User: Which surface of the target does this nanobody cover? The target is a HEPN domain-containing protein from Bacillales, possibly just one domain of it.

Target: MKYEAKDIYNTANSFLAASNALNQKLSETNDVGTYIAPIITNAAFSIELYLKCIYLIENKKPAPNIHQLDKLYKGLSDESKAVIEVIYNVLIIQSGTDMAMKEKVPETNLDLDSVLKGMSSAFINWRYSFEKRFTGFAGSGPLINALKSRIKILEPGWEH

Starting nanobody: QVQLQESGGGLVQAGGSLRLSCAASGRTFSILATGWFRQAPGKEREFVAAVIFLNGKTYNADSVKGRFTISRDNAKNTVSLQMNSLKPEDTAVYYCAAIGDDDDYTFTLDYWGQGTQVTVSS

A model of the two together, with the target as the first chain:
Amino acid sequence: MKYEAKDIYNTANSFLAASNALNQKLSETNDVGTYIAPIITNAAFSIELYLKCIYLIENKKPAPNIHQLDKLYKGLSDESKAVIEVIYNVLIIQSGTDMAMKEKVPETNLDLDSVLKGMSSAFINWRYSFEKRFTGFAGSGPLINALKSRIKILEPGWEH
Amino acid sequence: QVQLQESGGGLVQAGGSLRLSCAASGRTFSILATGWFRQAPGKEREFVAAVIFLNGKTYNADSVKGRFTISRDNAKNTVSLQMNSLKPEDTAVYYCAAIGDDDDYTFTLDYWGQGTQVTVSS
Repeated sequence: MKYEAKDIYNTANSFLAASNALNQKLSETNDVGTYIAPIITNAAFSIELYLKCIYLIENKKPAPNIHQLDKLYKGLSDESKAVIEVIYNVLIIQSGTDMAMKEKVPETNLDLDSVLKGMSSAFINWRYSFEKRFTGFAGSGPLINALKSRIKILEPGWEH
Repeated sequence: QVQLQESGGGLVQAGGSLRLSCAASGRTFSILATGWFRQAPGKEREFVAAVIFLNGKTYNADSVKGRFTISRDNAKNTVSLQMNSLKPEDTAVYYCAAIGDDDDYTFTLDYWGQGTQVTVSS
């Protein structure tokens, strides 16, 4: 049980690292068509694993075997949801992401629920428009950092 | 570096009220949000309330919604927690904590006060 949550955390970190490496390659080549889908997919899976990690730590049992990030988030404790939402909103404001995205896509919605839903469609749900998937990805950095921050609070002894 | 100091704890009867204060000193311009946590004997620390400085938005744990109000006093550089309709279950050490703009961009709750005891008697 204990080592399983840390294994999930380490795996989430690995998929985040893969997403970041691909994002660096996109930055170097400007080849959106090659890189954007795996960047978003690896980021979405890392978020899924961070959510499942928090669930396992708090409930001492595995999270539901689902991919809907908003559903996984809703299954967390009230304390986890409050802490994650506060940190996320601090980070989305401080990064300037909301302002930058609204310049390019004026109808941008970076509310936490919207980002969770947008990222949920990364591999299994094609009904979201490209705009919603891209917008969800824009909020993924702040979301990942909020999730990692909650895990650090829950498990300060892990390497972070 | 930021230092936080809680005050205002004490003994109060059930149904009563208490106001906690968190005074910040040091590099207070780097603080982005301040919150309250509590820890009862033998239990894990739990979130109570928080306020984001930039937009003033507040958050409360479900267990304290409608009873506790967090607010910021800009004139005194303090954050307060007004606790009404107190219950014995609210008995705990209350810690204020702050999120700062740290150099690794992992915005953890790195700044904590020493804690103030709140005891609610029947």

Advisor: It covers a mostly helical surface formed by two stretches of the target, Asp78 to Gln94 and Asn145 to Ile153, where hydrophobic side chains lie among polar and charged ones. Numbering runs sequentially along each chain, without an antibody scheme. All structures and outcomes here are predictions, with no binding measurements behind them.

The nanobody's framework residues Phe37 and Phe47 rest on target Val83, and Leu32 in CDR1 meets Val90 and Gln94. CDR2 covers target Val86, Val90 and Ile93, while CDR3 reaches Ile87, Leu91, Ser149, Lys152 and Ile153.

User: With the starting nanobody as the current lead, what does D110S in CDR3 do?

Advisor: This replacement is predicted to be harmful. Binder Asp110 only grazes target Lys152, and the serine mutant has no reliable placement on the target. Losing a negative charge near the lysine may matter, though so faint a contact is thin evidence.

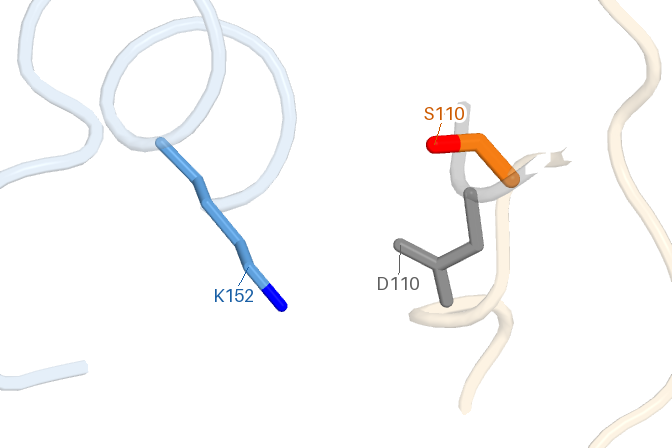
D110S is overlaid on the earlier pose near target Lys152, with the old side chain gray, the new one orange and target residues blue. Dashes in these pictures mark polar contacts in a single prediction; the text goes by what most predictions agree on, which may be fewer bonds.

User: What about L54E and K57R in CDR2, with I99T in CDR3?

Advisor: The mutant is less likely to bind, by the model. In the current lead, Leu54 lies against target Ile93, Ile99 against Ile87, and Lys57 just brushes Glu85. The new contacts cannot be assigned with confidence. Making two hydrophobic contacts polar is a plausible cost, but the effects cannot be separated.

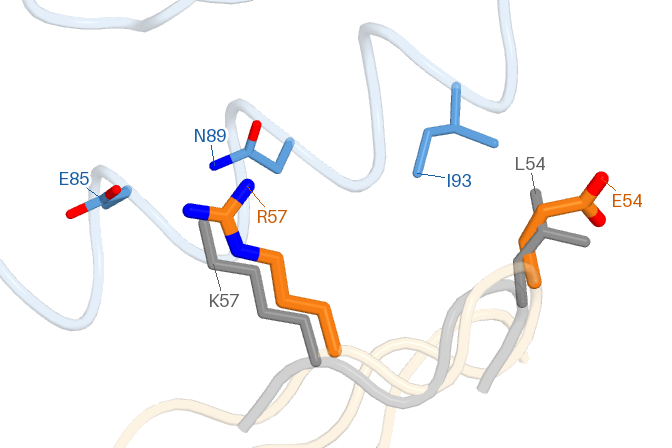
L54E and K57R are shown with target Glu85, Asn89 and Ile93.

User: How do Y59H, I99A and Y105S fare together?

Advisor: The calculation disfavors them. Tyr59 in CDR2 leans on target Glu85 and Val86 and hydrogen-bonds to Asn89. In CDR3, Ile99 covers target Ile87, while Tyr105 skims Gln94 and Asn145. All three side chains shrink, which may remove useful packing, and no dependable pose emerges.

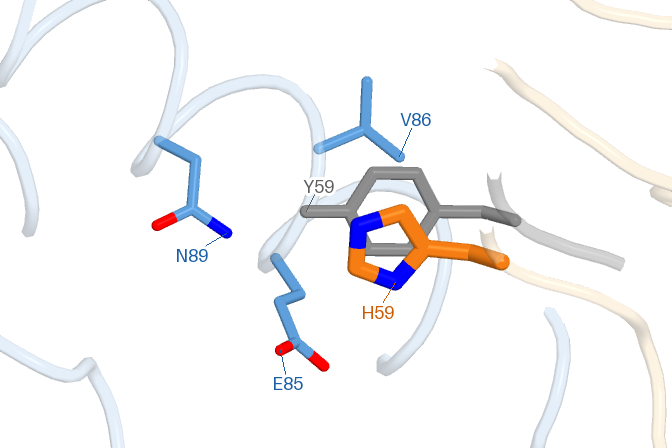
Y59H is shown with target Glu85, Val86 and Asn89.

User: And T108V alone, in CDR3?

Advisor: This mutant is predicted to bind more weakly, so the starting design remains the current lead. Binder Thr108 sits against target Lys152. Valine is similar in shape, with a methyl in place of the hydroxyl, but its position is uncertain and the contacts offer no clear explanation.

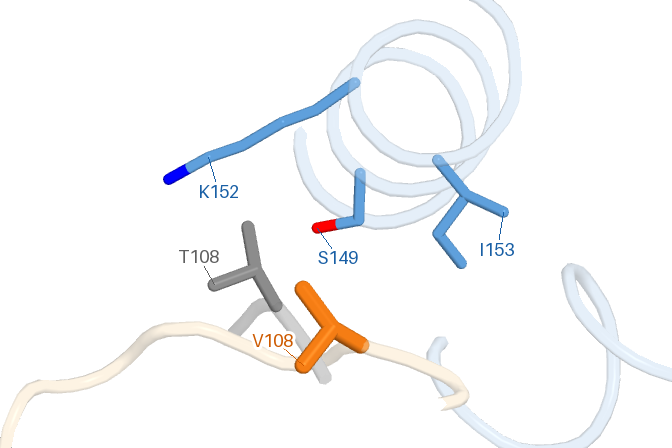
T108V is shown with target Ser149, Lys152 and Ile153.

User: What happens with D101E, Y105P and T106I, all in CDR3?

Advisor: The modelled interface improves greatly, and this mutant becomes the current lead. Binder Thr106 hardly reaches target Ser149, whereas Ile106 nestles against Asn145, Lys148, Ser149 and Lys152. Pro105 sits on target Asn145, which the tyrosine only skims, and Glu101 brushes Gln94, where aspartate has no lasting contact. Binder Phe107 also gains target Val90.

Lysines have long hydrocarbon stems that could suit isoleucine, and proline may stiffen the loop. Still, no single replacement can take the credit.

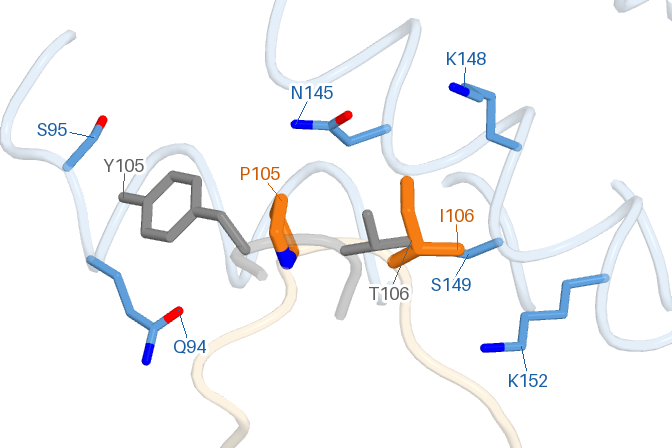
T106I and Y105P are shown with target Gln94, Asn145, Lys148, Ser149 and Lys152.

User: What does F107Y do in that loop?

Advisor: It is predicted to be harmless, with no clear gain, and is not kept. Binder Phe107 lies on target Ile87, Val90 and Leu91, with a backbone hydrogen bond to Ser149. Tyrosine keeps all but the Val90 contact and adds a hydrogen bond to Gln94, so gain and loss may cancel.

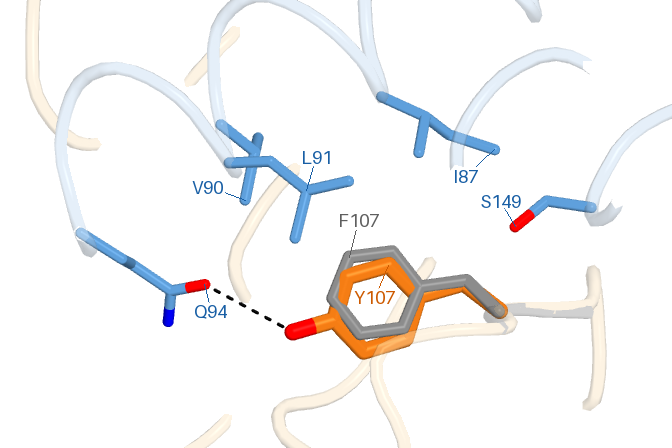
F107Y is shown with target Ile87, Val90, Leu91, Gln94 and Ser149.

User: How about A33E, Y59N and I106T, one in each CDR?

Advisor: The mutant is far less likely to bind, by the model, and has no trustworthy pose. Binder Ala33 lightly touches target Val86, so glutamate would bring charge near a hydrophobic spot. Asn59 lacks the ring that covers target Glu85 and Val86, and Thr106 probably gives up packing around Lys148 and Lys152. Any of these could contribute.

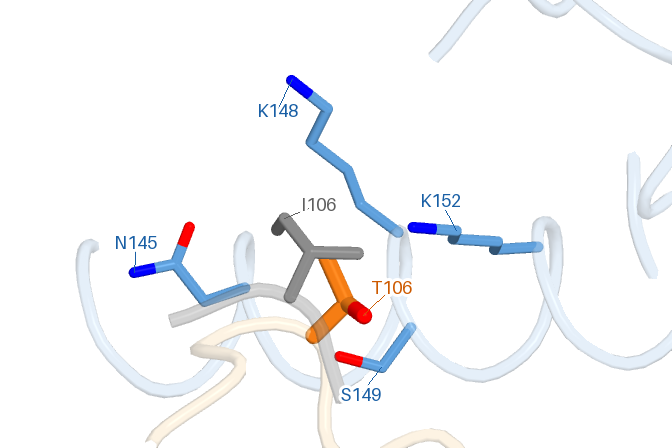
I106T is overlaid on the earlier pose with target Asn145, Lys148, Ser149 and Lys152.

User: What of I106S, F107W and L109I in CDR3?

Advisor: Together they are predicted to be very harmful. The current lead uses Ile106 against target Asn145 and its neighbors, Phe107 against the patch around Leu91, and Leu109 against Ile153. A smaller polar residue, a larger ring and a shifted branch may spoil that fit, though the mutant cannot be placed well enough to tell.

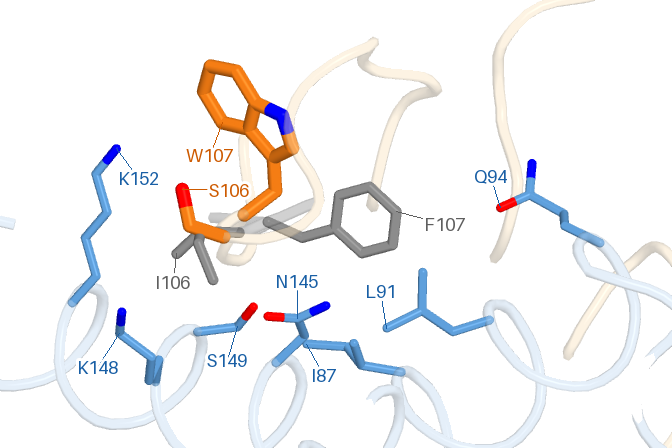
F107W and I106S are overlaid on the earlier pose with target Ile87, Leu91, Asn145, Lys148, Ser149 and Lys152.

User: And I52Y in CDR2?

Advisor: It is strongly disfavored by the calculation. Binder Ile52 fits against target Val86 and Asn89, and with tyrosine no convincing complex forms. The site may lack room for a long aromatic side chain.

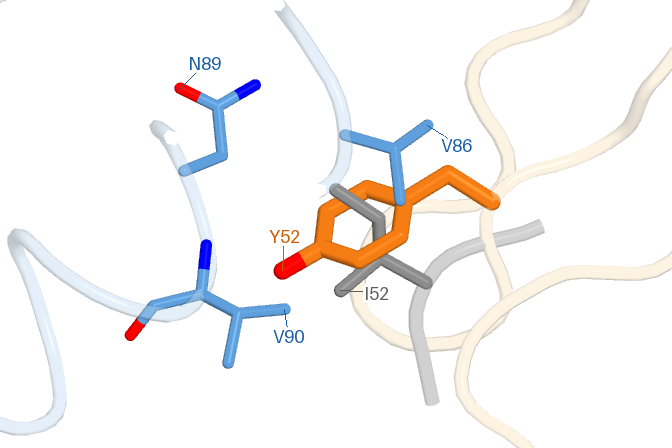
I52Y is shown with target Val86, Asn89 and Val90.

User: What does T108V do on the current lead?

Advisor: Here it is predicted to be helpful, and the mutant becomes the current lead. Binder Thr108 rests on target Lys152, but Val108 lies on Ile87 and makes a backbone hydrogen bond to Ser149.

Its neighbors rearrange. Binder Phe107 moves onto target Lys148, Ser149, Lys152 and His160, and binder Asp102 forms a salt bridge with Lys152. Framework Phe37 gains target Ala82, while binder Phe47 loses its packing on Glu79, as Ile52 and Tyr59 do on Val86. Since the same replacement is disfavored in the starting design, its benefit appears to depend on the altered CDR3.

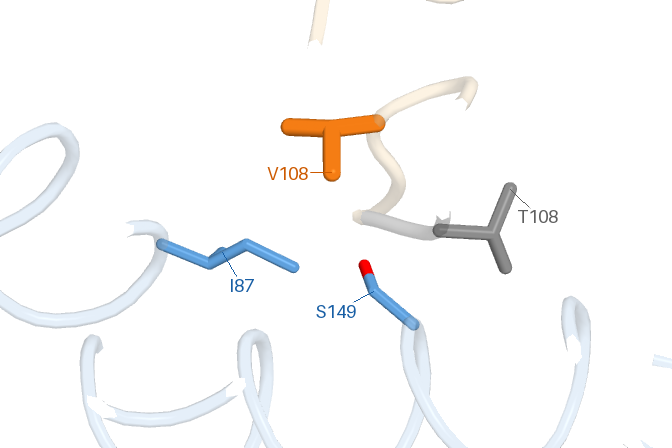
T108V is shown with target Ile87 and Ser149, with the old binder overlaid on the new pose.

User: With Val108 in place, how does F107Y fare?

Advisor: The modelled interface deteriorates sharply. Binder Phe107 contacts target Lys148, Ser149, Lys152 and His160, while tyrosine retains only Lys152. The hydroxyl, tolerated earlier when it can reach target Gln94, may fit poorly in the ring's new surroundings.

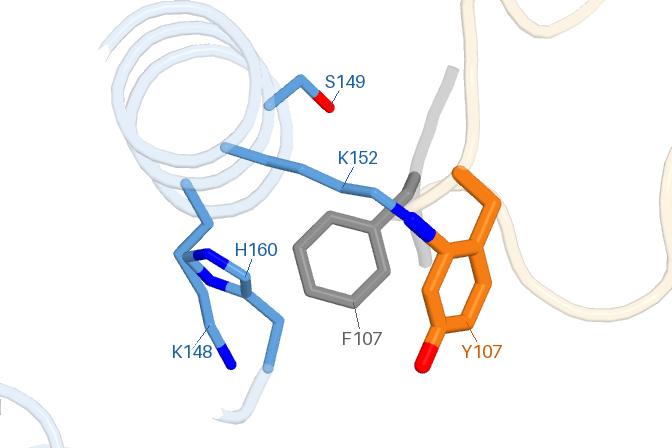
F107Y is shown with target Lys148, Ser149, Lys152 and His160.

User: What about L109F in CDR3?

Advisor: This mutant is predicted to bind much more weakly. Neither leucine nor phenylalanine holds a steady target contact here, yet the pose shifts. Binder Arg45 loses its salt bridge to target Glu79 and Phe37 leaves Glu79 and Ala82, while binder Phe47 gains Glu79 and Val83. The larger ring may act indirectly, through the way CDR3 sits against the framework.

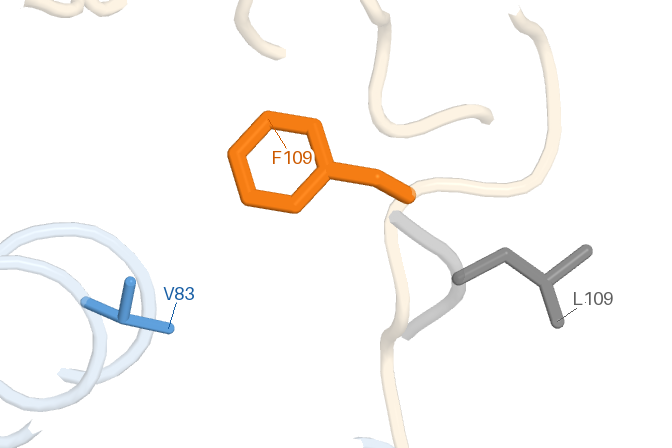
L109F is shown with target Val83.

User: And V108A?

Advisor: The calculation disfavors it. Binder Ala108 rests on target Lys152, giving up valine's Ile87 contact and backbone bond to Ser149. Some earlier contacts return, including binder Tyr59 on target Val86, but the Asp102 salt bridge disappears. Alanine may be too small to hold the loop on Ile87, and valine stays.

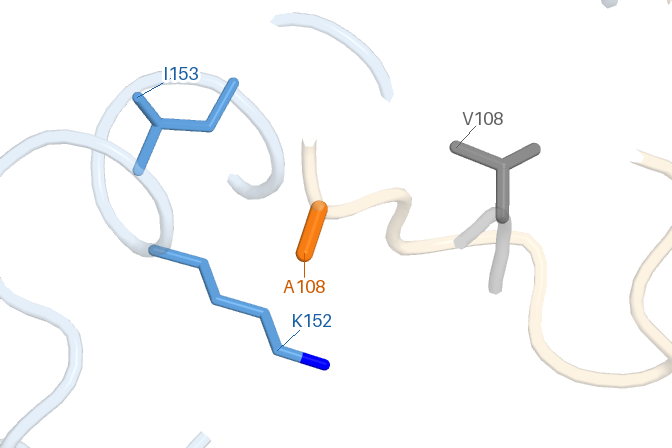
V108A is shown with target Lys152 and Ile153, with the old binder overlaid on the new pose.

User: What comes of combining L54A, F107Y and L109F?

Advisor: Binding is less likely, by the model. Binder Ala54 scarcely reaches target Ile93, which leucine covers. Tyr107 leaves the target's lysines for Val90 and Leu91, and Phe109 brushes Val83. The pose shifts, losing the Asp102 salt bridge and the contact of binder Ile99 with target Ile87. The setback is smaller than for F107Y or L109F alone on this lead, so the effects do not simply add.

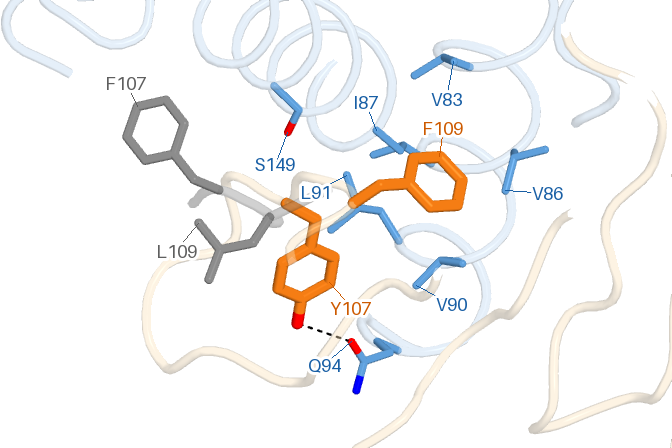
F107Y and L109F are shown with target Val83, Val90, Leu91 and Ser149.

User: And P105E with F107Y and L109F?

Advisor: That combination is predicted to be very harmful. Binder Pro105 has no stable target contact in the current lead, and Glu105 only grazes Asn145. Tyr107 moves to target Leu91, Phe109 skims Val83 and Ile153, and framework Phe37 and Arg45 both release target Glu79. The other two replacements are each strongly disfavored alone, so the proline's role remains unclear.

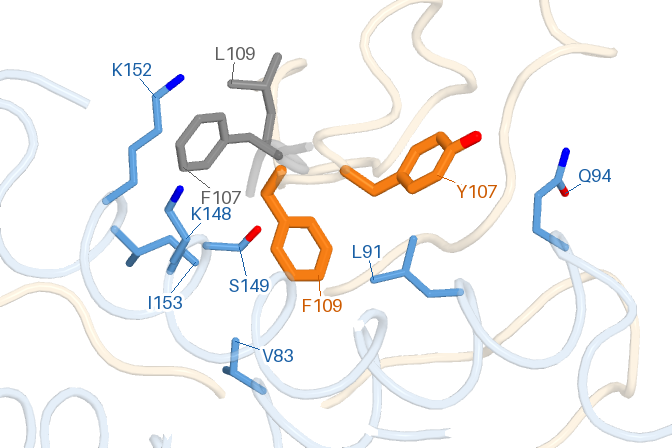
F107Y and L109F are shown with target Val83, Leu91, Ser149 and Ile153.

User: How do L32Y and A33V in CDR1 fare with I52F in CDR2?

Advisor: Predicted binding is much weaker. Binder Leu32 meets target Val90, Ala33 lies just within reach of Val86 and Val90, and Ile52 sits on Asn89 and Val90. All three grow, and the mutant finds no reliable pose. Crowding would agree with the I52Y result, though position 52 is not isolated here.

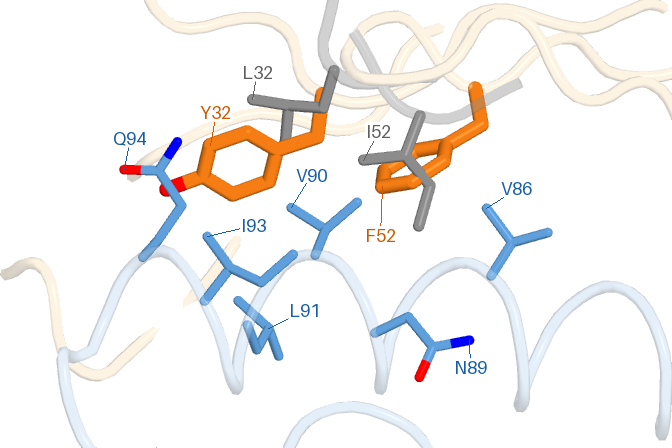
I52F and L32Y are shown with target Val86, Asn89, Val90 and Gln94.

User: What does D110N do?

Advisor: The modelled interface deteriorates. Both aspartate and asparagine at this CDR3 position lie against target Ile153, so the contacts do not explain it. Serine is also disfavored here in the starting design, which suggests that the negative charge is useful.

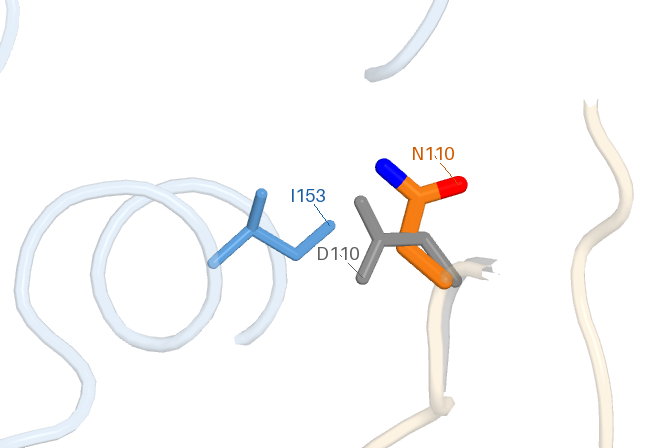
D110N is shown with target Ile153.

User: And V108H?

Advisor: It is heavily disfavored by the calculation. Binder His108 meets target Leu91 instead of Ile87. The backbone bond to target Ser149 passes to binder Ile106, and Phe107 no longer rests on that serine. A larger, more polar ring probably cannot occupy valine's place.

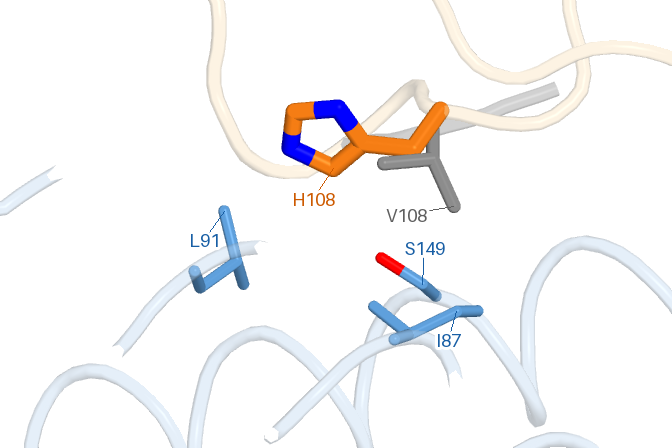
V108H is shown with target Ile87, Leu91 and Ser149.

User: Which design is best overall, and what does this target want from a binder?

Advisor: The best carries D101E, Y105P, T106I and T108V. It is far more likely to bind than the start, by the model, although confidence in its interface is only moderate.

Final nanobody: QVQLQESGGGLVQAGGSLRLSCAASGRTFSILATGWFRQAPGKEREFVAAVIFLNGKTYNADSVKGRFTISRDNAKNTVSLQMNSLKPEDTAVYYCAAIGEDDDPIFVLDYWGQGTQVTVSS

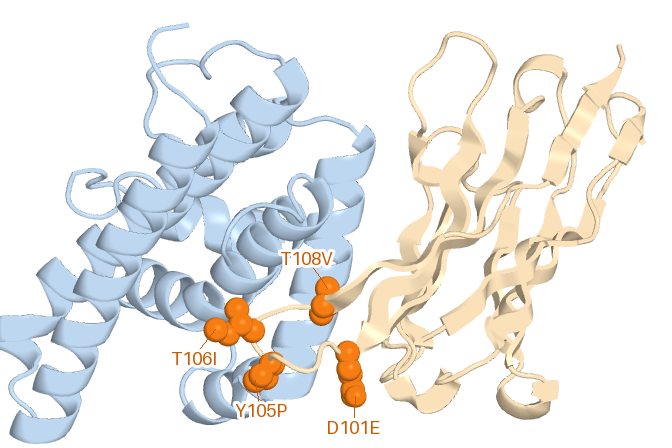
The whole final complex is shown with the target pale blue, the binder pale orange and the side chains that differ from the start as orange spheres.

The predictions favor aliphatic side chains over the target's hydrophobic patch: binder Leu32 and Ile52 on Val90, Leu54 on Ile93, and Ile99 and Val108 on Ile87. Beside them, binder Tyr59 hydrogen-bonds to target Asn89. On the other stretch, they favor binder Ile106 at Asn145, Phe107 against Lys148, Lys152 and His160, and acidic residues, with Asp102 pairing with Lys152 and Asp110 beside Ile153. Framework Phe37, Arg45, Phe47 and Trp112 hold the region around target Glu79 and Ala82. Several of these preferences rest only on modelled contacts or combined replacements.

The predictions argue against aromatic bulk at binder positions 52 and 109, alanine or histidine at 108, loss of charge at 110, and tyrosine at 107 once Val108 is present. They also favor judging CDR3 as a unit, because the same replacement can fare differently when its neighbors change.